# Designing a nanobody against a bacterial metal-dependent hydrolase

The target is a bacterial metal-dependent hydrolase: MTAWRDKDEFKARVLEWADKLGVKAHSLSVRPMRRKWASCSTAGNLSFNSELLDLNRELGDYVIVHELLHFHAPNHGKLWKSLMRAHLGDYEVQADRLPVLGESTTPGQPPPKKHPNRSAS

The starting nanobody, numbered sequentially and not by an antibody scheme: DVQLVESGGGLVQAGGSLRLSCAASGFTFSDYPMYWGRQAPGKGREWVSFINQKGRYTAYASSVKGRFTISRDNAKNTLYLQMNNLKPEDTALYYCAKLPNRQYAGDEDSWGQGTQVTVSS

Predicted structure:
Amino acid sequence: MTAWRDKDEFKARVLEWADKLGVKAHSLSVRPMRRKWASCSTAGNLSFNSELLDLNRELGDYVIVHELLHFHAPNHGKLWKSLMRAHLGDYEVQADRLPVLGESTTPGQPPPKKHPNRSAS
Amino acid sequence: DVQLVESGGGLVQAGGSLRLSCAASGFTFSDYPMYWGRQAPGKGREWVSFINQKGRYTAYASSVKGRFTISRDNAKNTLYLQMNNLKPEDTALYYCAKLPNRQYAGDEDSWGQGTQVTVSS
């Protein structure tokens, strides 16, 4: 596993995946984000959480492809899942390994609520 | 008007090969990623293979990987699926499809009427 060198390397990987998946973002930023690993507006403005730079490249790729495929499949239905598996294989392994944002003392909570593990209280 | 017209289907014995073609018109073919899907009798639609605009990146459903090859000729506005080592479970109506680009208002997925592939044992 290797970490990301800097924002420019991460942005280059996003553009590489965008070319592979045939999507074109209007804008791309890597910035601090409190509650999300990534976001995409309907206009195609992509943002990625700069904390991704501290994670391994497989987790980065998972988040990148997750967001880019919404250009083609706006929900997490059967088509989106099929495309995720086609491009990443067993992507659920990476989904399970992605840290929960706000796990330390950050106010607010990640969107998934099925797991009551908000902090190590 | 987007038109996608598939051809090349037919009856073939198990172990045989077929090459499907998809003639595209009504849109700038080279601007869109494309995919093949199929629908077996009495079953839902199954995604088969993906190719990006330049044809450099491809992906396959696990059930066809190693046997099917997707390709495109942007000068001829044509998408292809080479199917080798065909099995009875490959029997289906095969259709090509254009993936939507969410950044264009009203851009929706489009698919052809399909071409029948029947694999006898």
């Amino acid at each position: 596993m290797t970490a990301w060198r800097d924002k420019d390397e991460f942005k280059a990987r996003v553009l590489e995946w965008a070319d592979k998946l045939g999507v074109k973002a209007h804008s791309l930023s890597v910035r601090p984000m409190r509650r999300k690993w990534a976001s995409c507006s309907t206009a195609g403005n992509l943002s990625f959480n700069s904390e991704l730079l501290d994670l391994n490249r497989e987790l980065g790729d998972y988040v990148i492809v997750h967001e880019l495929l919404h250009f083609h499949a706006p929900n997490h239905g059967k088509l989106w899942k099929s495309l995720m598996r086609a491009h990443l294989g067993d992507y659920e392994v990476q989904a399970d390994r992605l840290p929960v944002l706000g796990e330390s003392t950050t106010p607010g909570q990640p969107p998934p609520k099925k797991h009551p593990n908000r902090s190590a209280s | 008007d987007v038109q996608l017209v598939e051809s090349g289907g037919g009856l073939v014995q198990a172990g045989g090969s077929l090459r499907l073609s998809c003639a595209a018109s009504g849109f700038t073919f080279s601007d869109y990623p494309m995919y093949w899907g199929r629908q077996a009798p009495g079953k839902g639609r199954e995604w088969v293979s993906f190719i990006n605009q330049k044809g450099r990146y491809t992906a396959y459903a696990s059930s066809v990987k190693g046997r099917f090859t997707i390709s495109r000729d942007n000068a001829k506005n044509t998408l292809y699926l080479q199917m080798n080592n065909l099995k009875p479970e490959d029997t289906a109506l095969y259709y090509c499809a254009k993936l939507p680009n969410r950044q264009y208002a009203g851009d929706e997925d489009s698919w052809g009427q399909g071409t029948q592939v029947t694999v006898s044992s």

Every structure and effect described here comes from a computational prediction of the interface, not from measurement.

## CDR2 beside the target's Lys20 and His87

Q: What happens on mutating the binder's tyrosine 57 to phenylalanine?

A: The modelled interface deteriorates sharply against the starting design, which serves as the reference. In CDR2, Tyr57 rests against two helical target residues, Lys20 and His87, and hydrogen-bonds to the histidine. Phenylalanine keeps the ring but lacks the hydroxyl, and no reliable binding arrangement emerges, which suggests that the polar group matters.

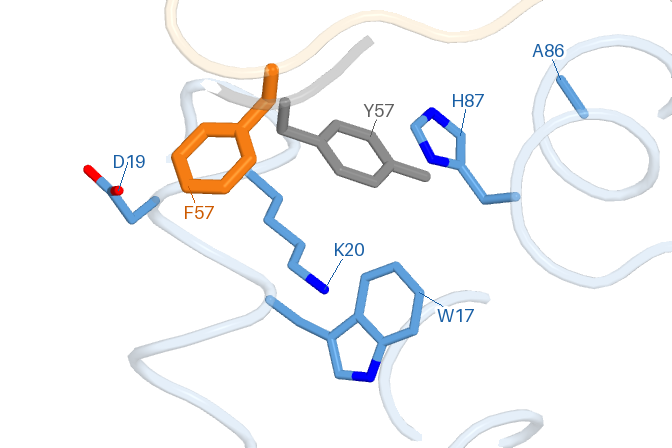
Tyrosine 57 to phenylalanine, with the old side chain gray, the new one orange, and target residues including Lys20 and His87 blue. Here and below, any dashes link polar atoms that lie close in one sampled model; the description keeps to bonds found in a majority of the models.

Q: How about tyrosine 57 to methionine?

A: This mutation is strongly disfavored by the calculation. Methionine is flexible and hydrophobic, with neither a flat ring nor a hydrogen-bond donor. The binder's placement is too uncertain to assign new contacts.

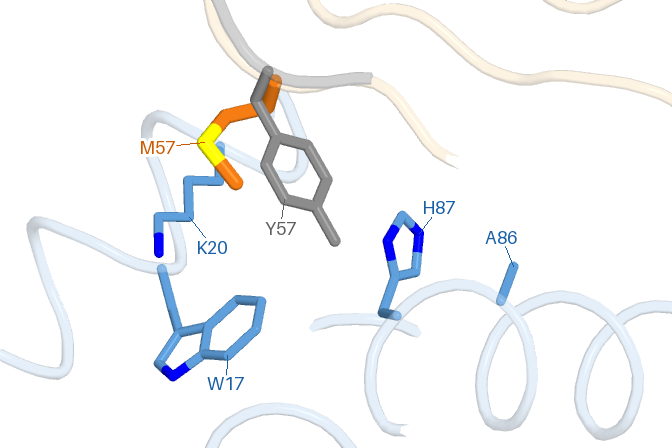
Tyrosine 57 to methionine, overlaid on the reference pose near the target's Lys20 and His87.

Q: And tyrosine 57 to lysine?

A: Binding is predicted to weaken greatly, again without a dependable pose. Lysine can donate hydrogen bonds, but it lacks a ring and would bring a positive charge near the target's Lys20, either of which may count against it.

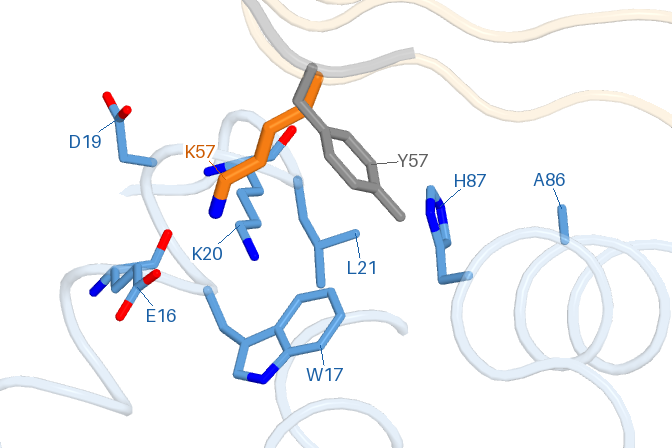
Tyrosine 57 to lysine, overlaid on the reference pose near the target's Asp19, Lys20 and His87.

## CDR3 and CDR1 around the target's His72

Q: What does changing the binder's proline 100 to serine do?

A: The modelled interface improves, and this variant becomes the reference. In CDR3, Pro100 hydrogen-bonds through its backbone to the target's His72. Ser100 keeps that bond and adds one from its side chain to the backbone of His72. Proline has no hydroxyl to offer, so the extra bond is a plausible source of the gain.

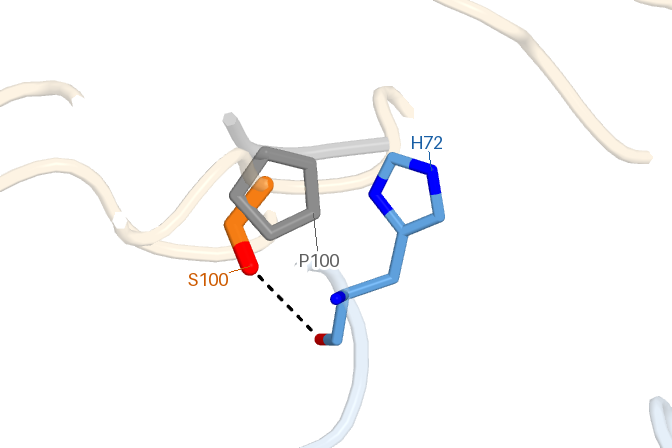
Proline 100 to serine, beside the target's His72.

Q: What follows from mutating the binder's proline 33 to valine?

A: The mutation is predicted to stabilize the complex, and Val33 joins Ser100 in the reference. Pro33, in CDR1, lies against the target's His72, whereas valine only grazes Leu21, Gly22 and His72.

The gains appear in CDR3. The binder's Asn101 now hydrogen-bonds to the target's Gly22 backbone and leans on His72, while the binder's Gln103 meets the target's Lys24. Valine may therefore act indirectly, by letting the neighboring loop settle.

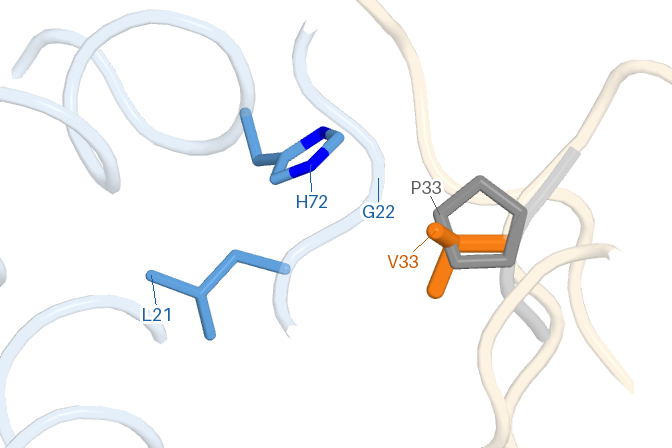
Proline 33 to valine, with the target's Leu21, Gly22 and His72.

## Back to CDR2 and the target's His87

Q: How does mutating the binder's tyrosine 57 to histidine turn out?

A: It is favored by the calculation, so His57 is carried into the reference. Like tyrosine, histidine sits against the target's Lys20 and His87 and hydrogen-bonds to His87. The binder's Ala59 also gains contact with that target histidine. Of the replacements tried so far, only histidine combines a flat ring with hydrogen bonding, and its smaller size may let the loop come closer.

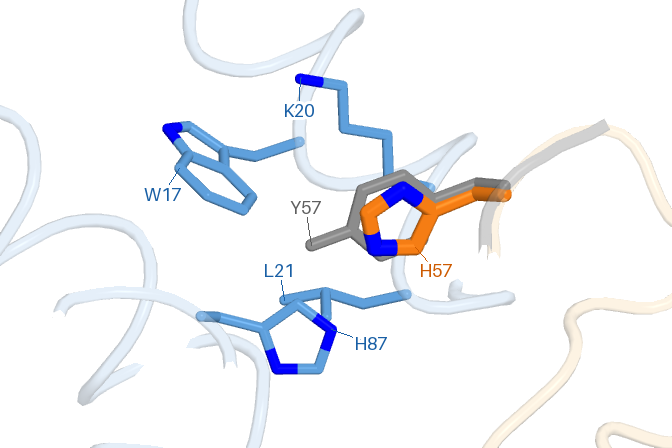
Tyrosine 57 to histidine, with the target's Trp17, Lys20, Leu21 and His87.

## The loops facing the target's Phe71 and His72

Q: What is the effect of changing the binder's arginine 102 to glycine?

A: The variant underperforms in silico. Arg102, in CDR3, forms a backbone-to-backbone hydrogen bond with the target's Phe71 and lies along Phe71 and Pro74. Glycine merely brushes the target's Lys24, Phe71 and His115.

Its binder neighbors suffer too: Ser100 loses its bond to the target's His72 backbone, Asn101 its contact with His72, and Gln103 its packing against Lys24. Glycine's flexibility probably loosens the whole stretch.

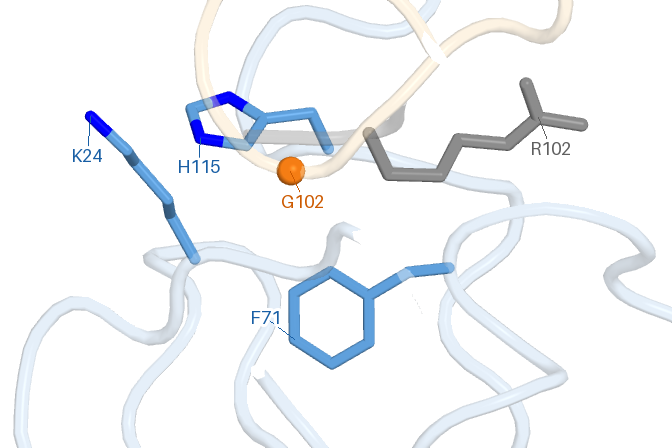
Arginine 102 to glycine, with the earlier binder overlaid on the new pose near the target's Lys24, Phe71 and His115.

Q: Next along the binder's CDR3, what about glutamine 103 to phenylalanine?

A: This is predicted to weaken binding. Gln103 hydrogen-bonds to the target's Lys24 backbone and contacts Lys24 and Phe71. Phenylalanine still meets Phe71 and reaches the target's Cys40 and Gly44, but its ring cannot make the hydrogen bond. The binder's Asn101 also slips off the target's His72. The new nonpolar contacts apparently do not repay these losses.

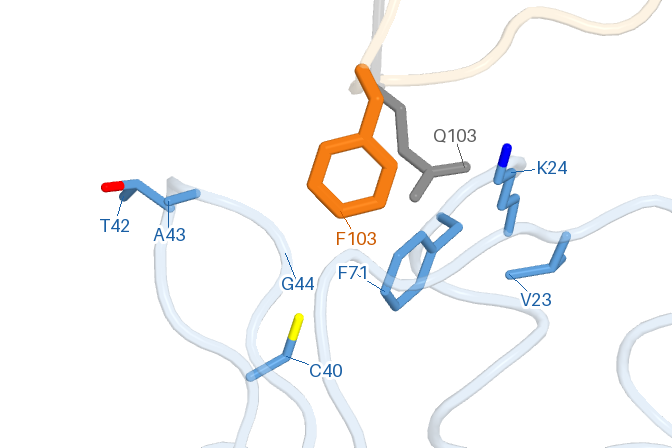
Glutamine 103 to phenylalanine, among the target's Lys24, Cys40, Gly44 and Phe71.

Q: In the binder's CDR1, what comes of mutating valine 33 to arginine?

A: The complex is predicted to be severely destabilized. Val33 sits lightly beside the target's Leu21, Gly22 and His72, while the arginine variant cannot be placed with confidence. A long, charged side chain may simply not fit where compact proline and valine do.

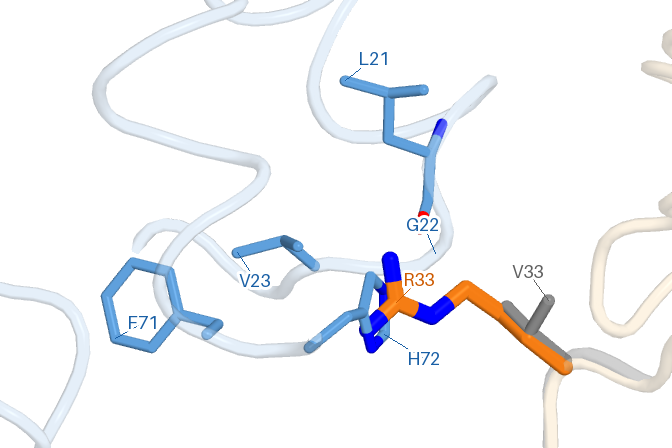
Valine 33 to arginine, overlaid on the reference pose near the target's Leu21, Gly22 and His72.

Q: How does the binder respond to changing serine 100 to threonine?

A: The modelled interface deteriorates. Threonine keeps the bond from its own backbone to the target's His72, but serine's side-chain bond disappears, as does the contact between the binder's Asn101 and His72. The hydroxyl is still there, so the added methyl group may turn it away from its partner.

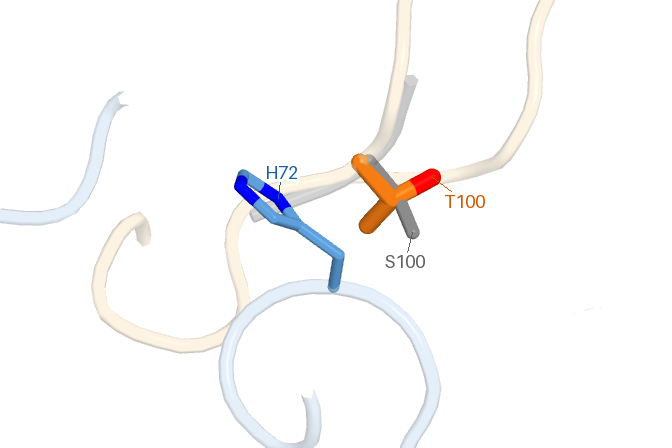
Serine 100 to threonine, beside the target's His72.

## CDR2 against the target's helices

Q: What happens with the binder's phenylalanine 50 mutated to isoleucine?

A: The calculation disfavors it. Phe50 covers a largely hydrophobic patch formed by the target's Leu21, Leu83 and His87. Isoleucine only skims Leu83 and His87, and the binder's Ala59 loses its contact with His87. Both side chains are nonpolar, so the ring's reach and breadth seem to be what count.

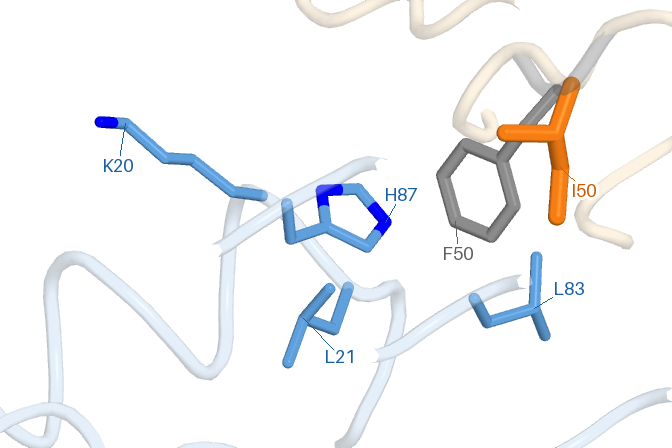
Phenylalanine 50 to isoleucine, with the target's Leu21, Leu83 and His87.

Q: What about the binder's histidine 57 to glutamine?

A: This variant underperforms by a wide margin in silico. His57 both packs and hydrogen-bonds at the target's Lys20 and His87 site, whereas glutamine yields no trustworthy pose. Since glutamine can hydrogen-bond and phenylalanine has a ring, the trials together suggest that this position needs both features at once.

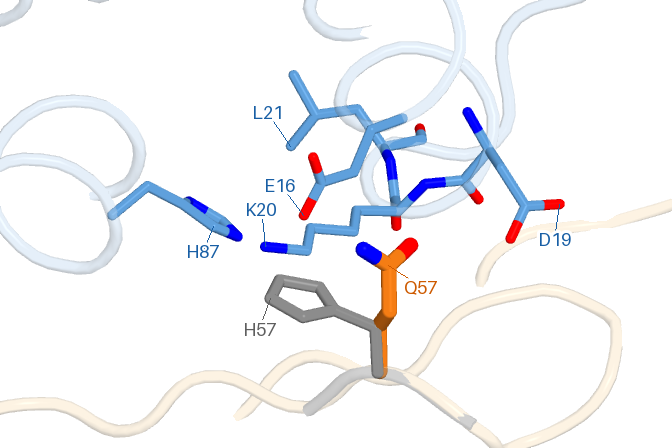
Histidine 57 to glutamine, overlaid on the reference pose near the target's Lys20, Leu21 and His87.

## CDR3 near the target's Gly22, His72 and Pro74

Q: What does mutating the binder's serine 100 to tyrosine do?

A: Predicted binding is essentially unchanged, and the reference keeps serine. Tyr100 retains its backbone bond to the target's His72 and trades the side-chain bond for ring contacts with His72 and Pro74. The binder's Arg102 also gains a hydrogen bond to the target's Ser41 backbone. These changes appear to cancel, so bulk alone is unlikely to explain the threonine result.

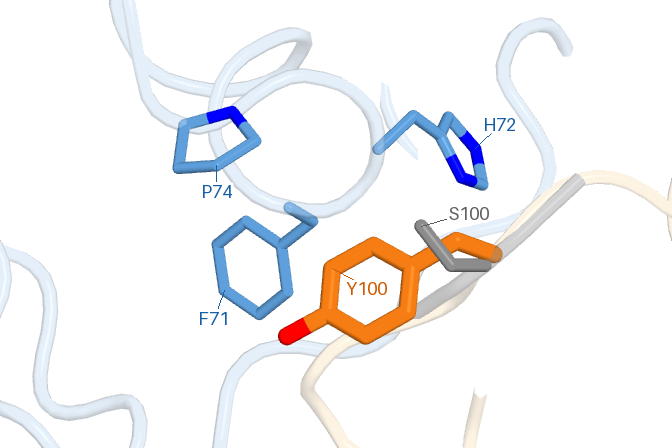
Serine 100 to tyrosine, with the target's Phe71, His72 and Pro74.

Q: And the binder's asparagine 101 to arginine?

A: The modelled interface deteriorates greatly. Asn101 bridges two parts of the target, bonding to the Gly22 backbone while resting on His72. Arginine does neither and makes only glancing contact with the target's Phe71. The binder's Ser100 loses its bond to the His72 backbone, and its Gln103 no longer lies against the target's Lys24. A short amide seems to suit this gap.

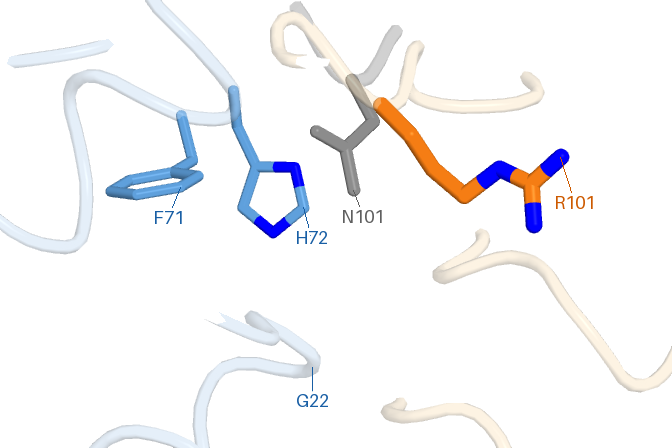
Asparagine 101 to arginine, with the target's Gly22, Phe71 and His72.

## CDR2 by the target's Ala86 and His87

Q: What results from changing the binder's alanine 59 to leucine?

A: The mutation is predicted to destabilize the complex. Ala59 touches the target's His87, and leucine reaches Ala86 as well. However, the binder's Phe50 loses contact with His87, and its Asn52 loses a hydrogen bond to the target's Lys20 backbone. The larger side chain may prop the rest of CDR2 away from the surface.

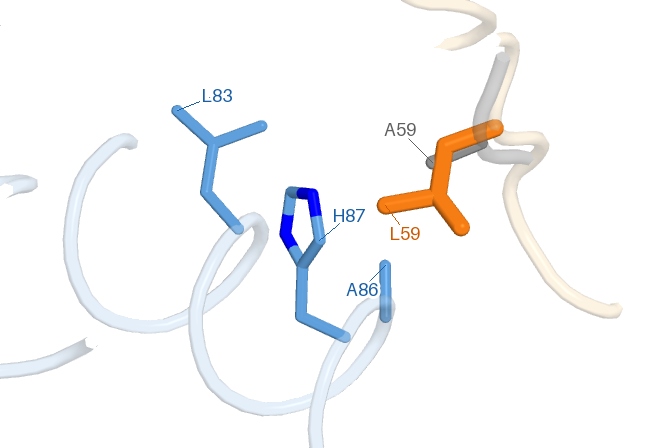
Alanine 59 to leucine, with the target's Leu83, Ala86 and His87.

## The base of CDR3 and the target's His72

Q: How does mutating the binder's leucine 99 to valine fare?

A: It is heavily disfavored by the calculation. Both residues contact the target's His72, but with valine the binder's Ser100 loses its hydrogen bonds to that histidine, and Asn101 no longer rests on it. Valine is shorter and branches closer to the backbone, which may shift the loop that follows.

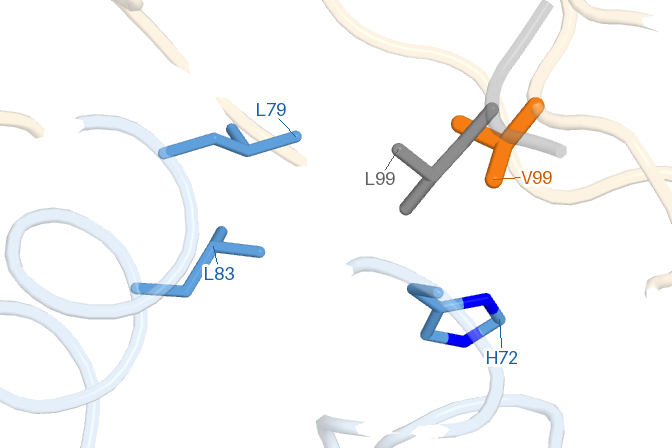
Leucine 99 to valine, with the target's His72, Leu79 and Leu83.

Q: And leucine 99 to asparagine?

A: Binding is predicted to weaken sharply. Asparagine stays against the target's His72 and even adds a hydrogen bond to it. Yet the binder's Ser100 again loses its bonds to His72, and its Phe50 parts from the target's Leu83. Together with valine, this suggests that leucine's nonpolar shape holds the surrounding contacts in position.

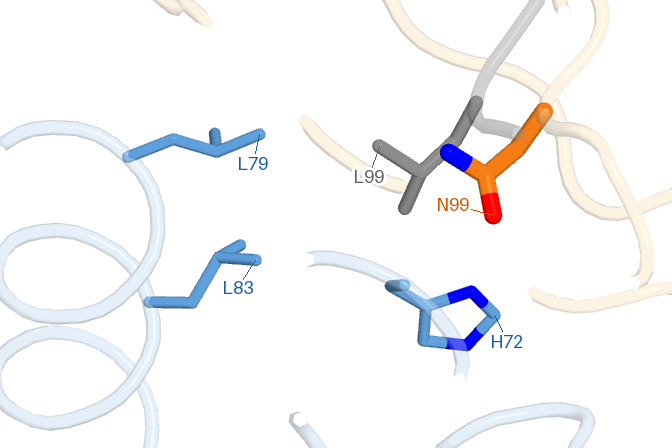
Leucine 99 to asparagine, with the target's His72, Leu79 and Leu83.

## What this target wants from a binder

The best design combines proline 33 to valine, tyrosine 57 to histidine and proline 100 to serine. It far outperforms the start in silico, and its interface is predicted with confidence.

Its sequence is: DVQLVESGGGLVQAGGSLRLSCAASGFTFSDYVMYWGRQAPGKGREWVSFINQKGRHTAYASSVKGRFTISRDNAKNTLYLQMNNLKPEDTALYYCAKLSNRQYAGDEDSWGQGTQVTVSS

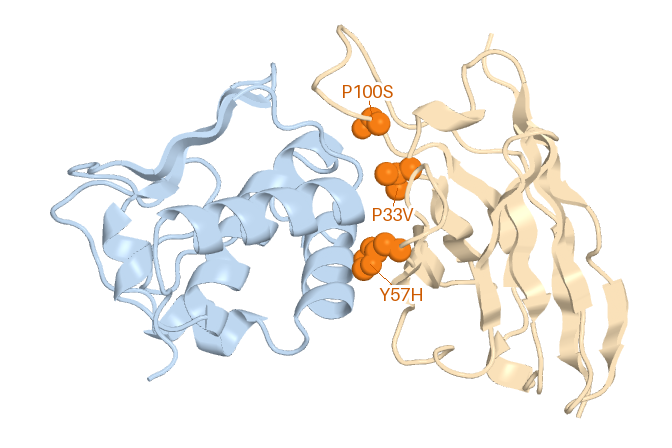
The whole final complex, with the target pale blue, the binder pale orange and the side chains that differ from the start as orange spheres.

Against the target's helices, the predictions favor a hydrogen-bonding ring at binder position 57, preferably histidine, with a broad aromatic at 50 and a small residue at 59. The binder's Trp47 lies across the target's Leu79, Ser82, Leu83 and Ala86, while Asn52 and Gln53 in CDR2 bond to the target's backbone at Asp19, Lys20 and Gly22. No trial varies these three binder residues.

Around the target's Phe71 and His72, the predictions favor an intact CDR3 network: leucine at 99, serine or about equally tyrosine at 100, amides at 101 and 103 that reach the target's backbone, and arginine over glycine at 102. A compact valine at binder position 33 appears to support this arrangement.

The calculations argue against long, positively charged residues at binder positions 33, 57 and 101, and against branching next to the backbone at 99 and 100. They also disfavor mutations that gain a local contact at the cost of their neighbors' hydrogen bonds.